# Designing a minibinder for a DUF1398 domain

How can a small helical protein grip a surface where greasy and charged side chains lie side by side? This site, on a DUF1398 domain-containing protein from Enterobacteriaceae, combines strands bearing aromatic and aliphatic residues with loops rich in lysine. A binder must cover the hydrocarbon without stranding the polar groups beside it.

Target sequence: MELQLMLNHFFERVRKDANFNAFLIDLEYNNIAYYIYFVATGNVKIITHAGHFISIKSNRKLIKVNSTPNTQLIKLTSAKHFLGEHSYEKYCTDLATAGVFKWIVELNPKTRQYWSKDNQLLYIENVIMPL

Starting binder, 92 residues: MVYNDLSPEEREFLEEFKRKYPGGARRLKRFIEKVLGFDLNDPEFQVLFAQVLNLGEEEFEELLSADDPDVDDEEKREIREGRREYRRRRRR

Structure prediction before any mutation:
Amino acid sequence: MELQLMLNHFFERVRKDANFNAFLIDLEYNNIAYYIYFVATGNVKIITHAGHFISIKSNRKLIKVNSTPNTQLIKLTSAKHFLGEHSYEKYCTDLATAGVFKWIVELNPKTRQYWSKDNQLLYIENVIMPL
Amino acid sequence: MVYNDLSPEEREFLEEFKRKYPGGARRLKRFIEKVLGFDLNDPEFQVLFAQVLNLGEEEFEELLSADDPDVDDEEKREIREGRREYRRRRRR
């Protein structure tokens, strides 16, 4: 199976089952260094440790991203997302309202970083795994 | 850490697109800005440009209809042709 098809499956699965620990393990096994999720489009850029780019296209409509950051909303929606309290769609729309243009997940150390359209780091968190 | 959100191939294609279809490139930027609700600087446009060309057919045509039903058909033709070229060069 091509790596891109496998990655598509990993991203689709985690959005439905919220098993973030299994998802990150799968990415690490496939030599992924980090990925970038673009909130406006739903596109994902995935970068391997070898420096290769892999893109996952989206069939989602564009979402308006607010110009004014709101870090408190980022913290709240992230907490609810990882607790499974909000849908993936709600997570994305709340992040757009909070001014998040992209988020980046780095795998070593495992962090999630929220960035504005002006490339300002708005919030960074360790990836929290359910027990 | 330095994060790369645009491949060299995507940068090269954008510059080629802007040379070949300058009216289409300007119009596409306006369509994206209208949906997003803010003006795009050059790095933002470079990143979103390829992603928008990669939208599914329904979502792409909805984007092109968002501004004005009487919009210049030549600019839309340029955008559609450029999108077809992009997709031919990319496997997906």

All structures and binding effects here are computed, and however reasonable they look, none has been measured. Each variant carries binder substitutions made in the current lead, the best design so far, and is compared with it.

## The amino terminus and the target's strands

Following p.Val2Pro, the complex is predicted to be more stable. Binder Val2 grazes target Tyr34, whereas proline grazes target Trp115, and binder Met1 gains packing against target Lys102, Trp115 and Asn119. Proline restricts the backbone, so it may help by positioning its neighbour. This variant becomes the current lead.

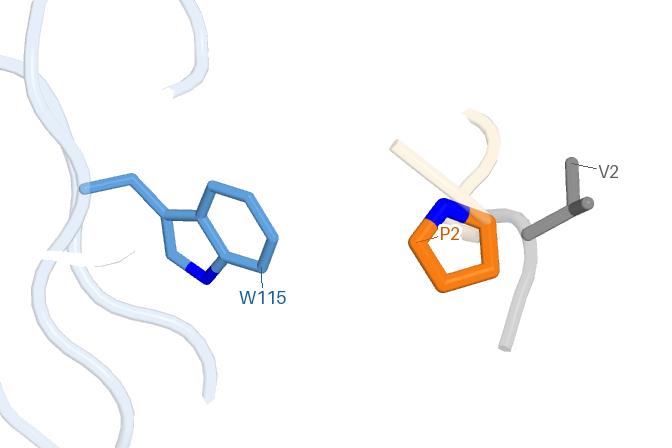
Substitution p.Val2Pro near target Trp115, with the old side chain gray, the new one orange and target residues blue. Here and below, any dashes link polar atoms that lie close in one sampled model; some don't hold up in repeat predictions, and the text doesn't count them.

The binder bearing p.Tyr3Glu is expected to stick far worse than the current lead. Binder Tyr3 lies against target Tyr34, Ile104, Glu106, Gln113 and Trp115, and hydrogen-bonds to Glu106 and Gln113. Glutamate yields no reliable pose, plausibly because it removes the ring and brings a negative charge near Glu106.

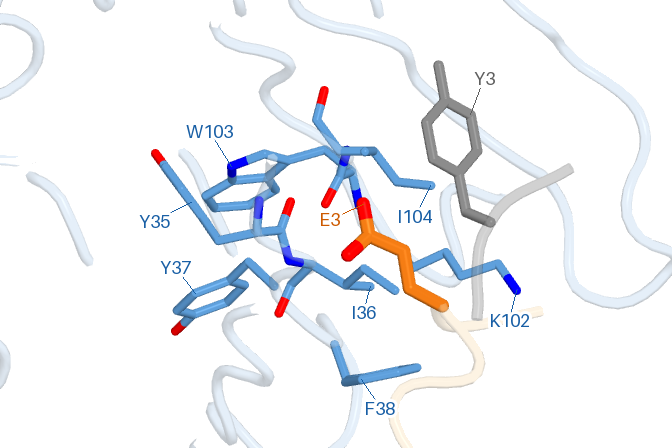
Substitution p.Tyr3Glu, overlaid on the earlier pose, near target Ile36, Phe38, Lys102 and Ile104.

The binder bearing p.Tyr3Phe is predicted to engage the target far less tightly, again without a trustworthy pose. Phenylalanine keeps the ring and lacks only the hydroxyl, which suggests that the hydrogen bonds to target Glu106 and Gln113 are central. Tyr3 stays.

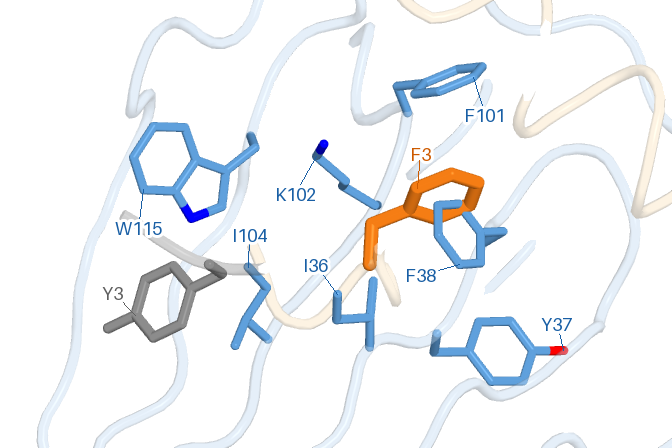
Substitution p.Tyr3Phe, overlaid on the earlier pose, near target Phe38, Phe101, Ile104 and Trp115.

## The lysine-bearing loops

With p.Glu62Asp, the binder likely ranks below the current lead. Binder Glu62 rests against target Lys61, while aspartate, with the same charge but one less methylene, makes no lasting contact. Lost reach may explain the result in this design.

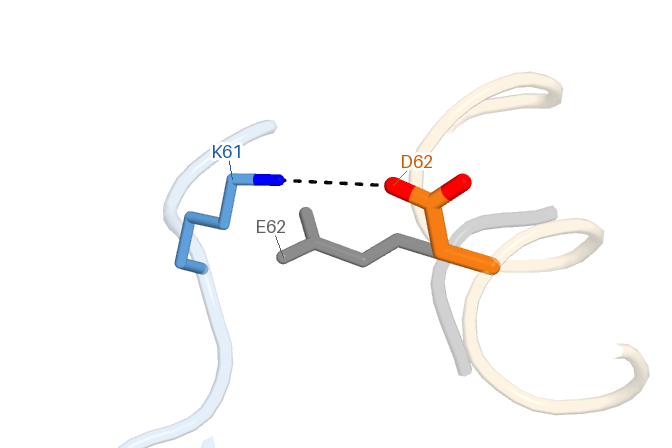
Substitution p.Glu62Asp beside target Lys61.

For p.Phe38Met, the computed verdict is a gain. Binder Phe38, in a loop, packs against target Lys117; methionine keeps that contact and adds target Phe101. A flexible nonpolar chain may fit between them more easily than a rigid ring. Met38 is carried forward.

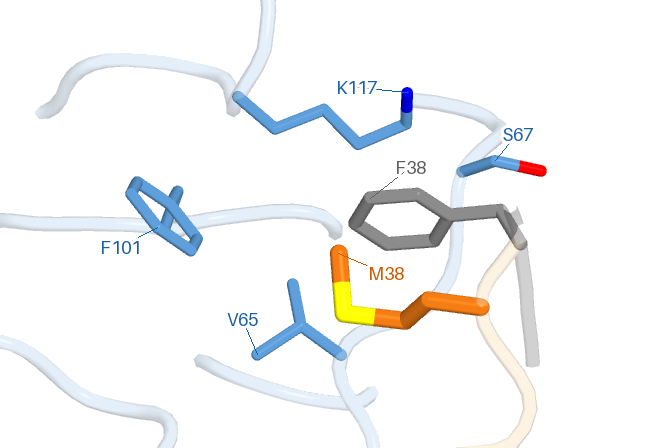
Substitution p.Phe38Met among target Val65, Ser67, Phe101 and Lys117.

Following p.Glu59Gln/p.Arg90Gln, the modelled complex is more stable. In binder helix 4, Gln59 retains glutamate's contact with target Asn59, adds packing on target Arg60 and hydrogen-bonds to its backbone. An amide can donate hydrogen bonds, which a carboxylate cannot. In helix 5, Gln90 loses arginine's faint touch on target Ser55. Both substitutions are kept, though neither can be credited alone.

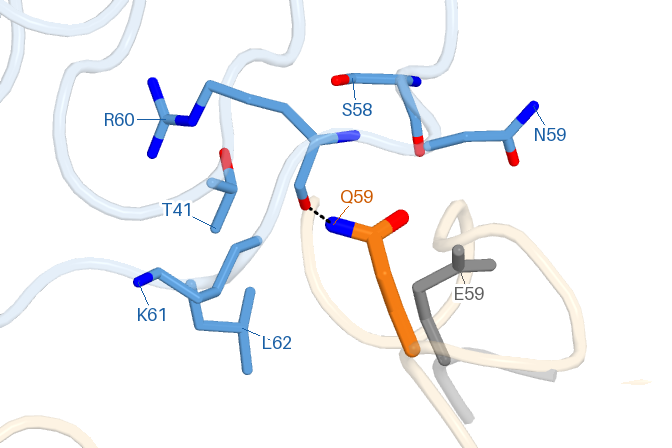
Substitution p.Glu59Gln near target Asn59, Arg60, Lys61 and Leu62.

## Across the strands and their flanking loops

The binder bearing p.Tyr3Val/p.Glu44Asp is predicted to stick far worse than the current lead. No dependable pose emerges. Valine supplies neither the ring nor the hydroxyl of binder Tyr3, and aspartate shortens binder Glu44, which forms a salt bridge with target Lys117. The earlier position 3 variants make valine the likelier cause, but the two effects are not separated.

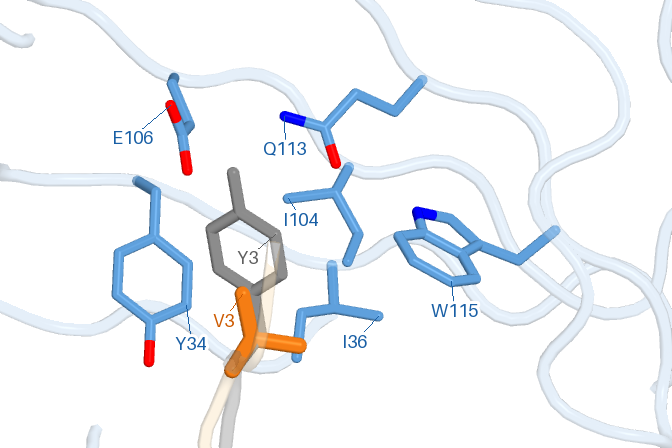
Substitution p.Tyr3Val near target Tyr34, Ile104, Glu106, Gln113 and Trp115.

The binder bearing p.Gln51Asn is expected to engage the target more tightly. In helix 3, the shorter amide keeps its packing on target Phe38 and Asn43 and its backbone hydrogen bond to Asn43, but gives up target Thr41. Meanwhile, binder Asp42 takes over from Glu44 in the salt bridge with target Lys117. These mixed changes do not clearly explain the gain. Asn51 joins the current lead.

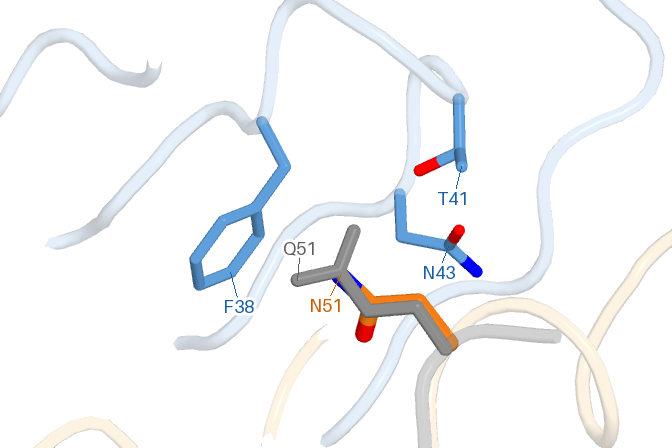
Substitution p.Gln51Asn beside target Phe38, Thr41 and Asn43.

With p.Lys34Arg/p.Leu36Met/p.Gln59Asn, the binder likely ranks far below the current lead. Neither residue at position 34, in helix 2, holds a steady contact. Binder Met36 loses leucine's packing on target Leu62, and binder Asn59 loses glutamine's hold on target Asn59 and Arg60. The distant binder Met1 also lets go, suggesting a broad disturbance that cannot be assigned to one substitution.

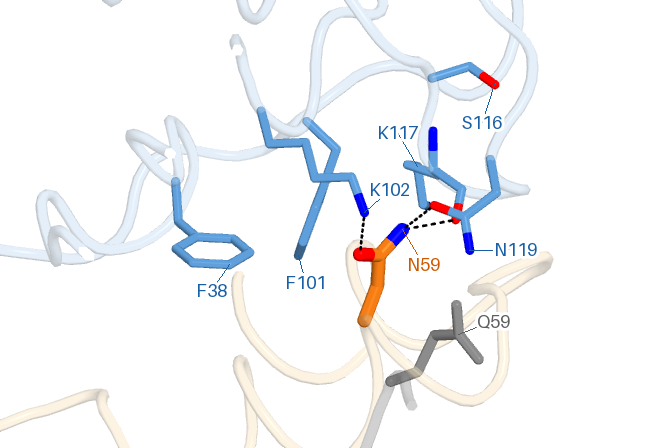
Substitution p.Gln59Asn, with the old binder overlaid on the new pose, near target Phe38, Phe101, Lys102 and Lys117.

For p.Tyr3Asp/p.Glu10Thr/p.Gln90Glu, the predicted verdict is a large loss, with no reliable pose. The variant removes the binder's Tyr3 network and the salt bridge from binder Glu10 to target Lys45. It also alters binder Gln90, which by now hydrogen-bonds to target Ser55. Losing the tyrosine could suffice, so little can be learned about the other two.

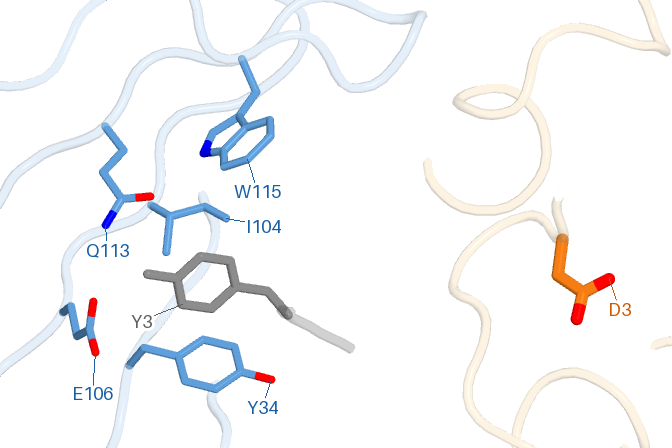
Substitution p.Tyr3Asp, overlaid on the earlier pose, near target Tyr34, Ile104, Glu106, Gln113 and Trp115.

Following p.Leu6Phe, the complex is computed to be less stable. Both side chains at this binder loop position only brush target Lys45 and Phe53, so the ring adds bulk without useful packing. Elsewhere, some contacts form while binder Asp42 loses its salt bridge to target Lys117. The local contacts do not account for the decline.

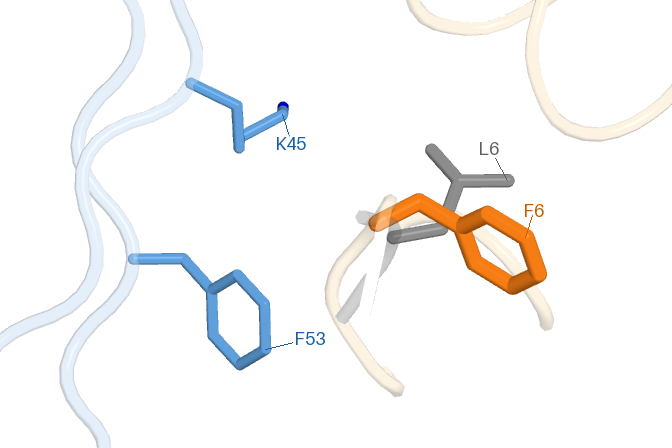
Substitution p.Leu6Phe near target Lys45 and Phe53.

## Around target Asn43 and Leu62

The binder bearing p.Leu55Ser is predicted to stick far worse than the current lead. Binder Leu55, in the loop after helix 3, packs against target Leu62. With small, polar serine, the binder finds no convincing pose, which points to a need for nonpolar bulk here.

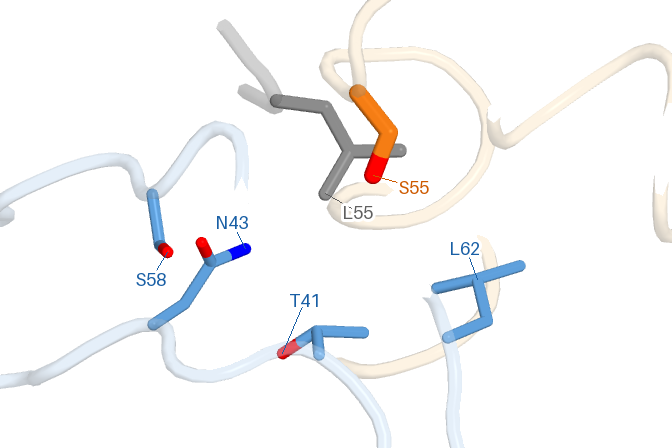
Substitution p.Leu55Ser near target Thr41, Asn43, Ser58 and Leu62.

The binder bearing p.Leu55Asn is expected to engage the target far less tightly. Asparagine, close to leucine in size, trades the packing on target Leu62 for a hydrogen bond to target Asn43. Next door, binder Asn54 loses its contacts with target Asn43 and Lys57. Together with the serine result, this suggests that hydrophobic character matters, and a new hydrogen bond does not replace it.

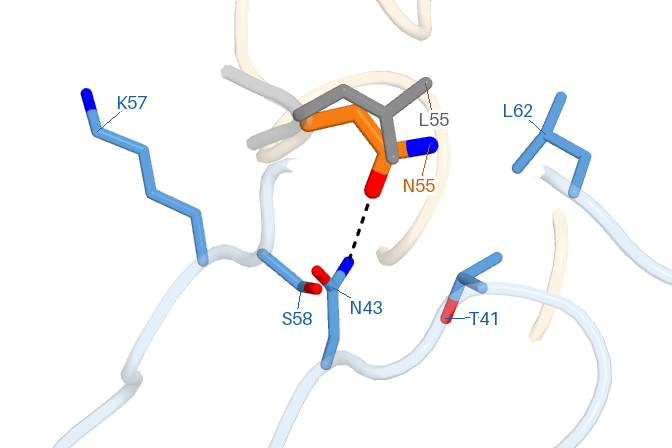
Substitution p.Leu55Asn among target Thr41, Asn43, Lys57 and Leu62.

With p.Asn54Ser, the binder likely ranks below the current lead. Binder Asn54, in helix 3, makes a backbone hydrogen bond to target Asn43 and leans on target Lys57. Serine merely skims both, perhaps because it is too short to hold this part of the helix against the target.

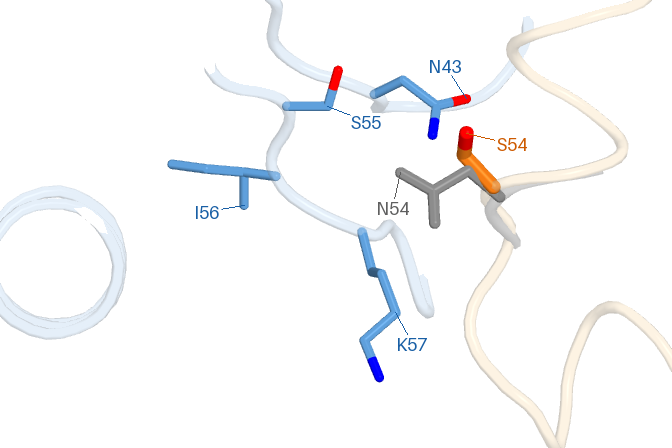
Substitution p.Asn54Ser near target Asn43, Ser55 and Lys57.

## The binder's helices and the patch around target Phe101

For p.Leu36Phe/p.Leu48Lys/p.Arg87Phe, the modelled verdict is a loss. Binder Phe36 leaves target Leu62 for Ala40, Phe101 and a backbone hydrogen bond to Lys117. Binder Lys48 keeps leucine's contact with target Phe101 and bonds to the Lys117 backbone, while binder Phe87 replaces a like-charge encounter with target Lys57 by packing. However, binder Met38 loses both Phe101 and Lys117. The new contacts may come at the expense of better ones, though no single substitution can be blamed.

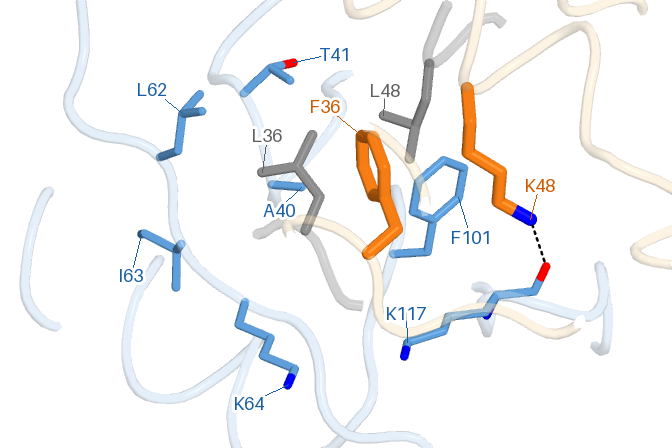
Substitutions p.Leu36Phe/p.Leu48Lys near target Ala40, Leu62, Phe101 and Lys117.

Following p.Leu36Ile, the complex is predicted to be less stable. Leucine packs against target Leu62, whereas isoleucine only brushes target Ala40, Thr41, Ile63, Lys64 and Val65, although binder Val35 picks up Leu62. The two are isomers, so shape seems to matter: like methionine and phenylalanine before it, isoleucine does not reproduce leucine's contact.

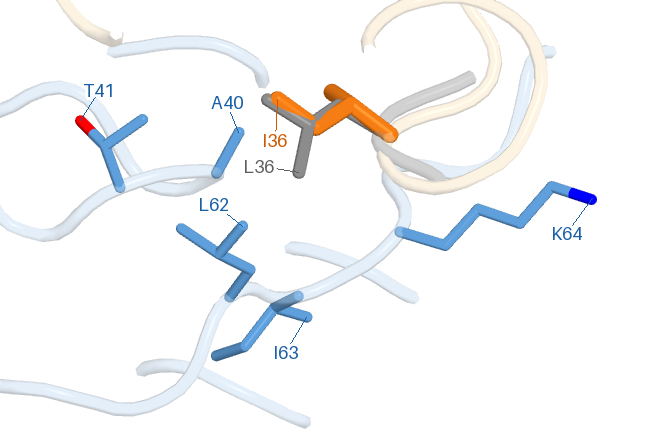
Substitution p.Leu36Ile near target Ala40, Thr41, Leu62, Ile63 and Lys64.

The binder bearing p.Leu14Val/p.Glu44Ala/p.Glu62Lys is predicted to stick better than the current lead. Positions 14 and 62 have no steady target contact before or after, Glu62 having already drifted from target Lys61. Binder Glu44, by now bonded to target Lys102 and Asn119, gives way to an alanine that sits against target Phe101 and Lys117. Binder Asn51 gains hydrogen bonds to target Thr41 and Asn43, and binder Phe31 replaces Leu55 against target Leu62. Alanine may allow a closer fit, but its share is not isolated. All three substitutions are kept.

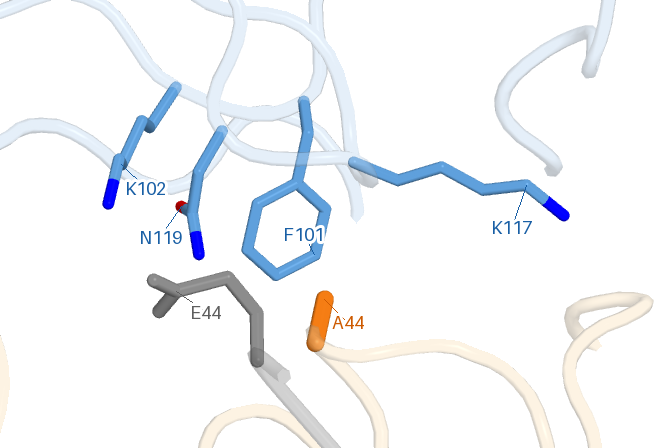
Substitution p.Glu44Ala among target Phe101, Lys102, Lys117 and Asn119.

## What this target asks of a binder

The best design overall carries p.Val2Pro/p.Leu14Val/p.Phe38Met/p.Glu44Ala/p.Gln51Asn/p.Glu59Gln/p.Glu62Lys/p.Arg90Gln. It has a confidently modelled interface and is predicted to bind far better than the starting design.

Final sequence: MPYNDLSPEEREFVEEFKRKYPGGARRLKRFIEKVLGMDLNDPAFQVLFANVLNLGEEQFEKLLSADDPDVDDEEKREIREGRREYRRRQRR

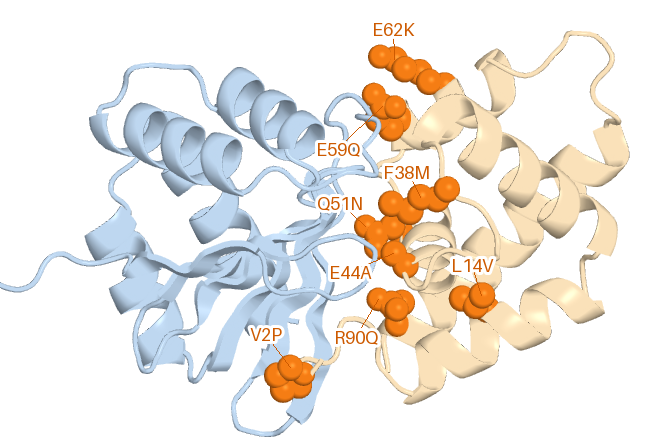
The final complex, with the target pale blue, the binder pale orange and the side chains that differ from the start as orange spheres.

The predictions favor tyrosine at binder position 3, with its ring against target Tyr34, Ile104 and Trp115 and its hydroxyl bonded to Glu106 and Gln113. Proline suits the position before it. They also favor nonpolar side chains of particular shapes: leucine at 36 against target Leu62, leucine at 55 near Thr41 and Leu62, and methionine at 38 against Phe101 and Lys117.

At the polar contacts, the predictions favor amides: asparagine at binder positions 51 and 54, beside target Asn43, and glutamine at 59, along target Asn59 and Arg60. Gln59 and Ala44 have support only in combination with other substitutions.

The models argue against any tested replacement of binder Tyr3, polar residues at 55, a shorter side chain at 54, isoleucine at 36 and phenylalanine at 6. On this surface, an added hydrogen bond or ring is not expected to help if it disrupts packing that already fits.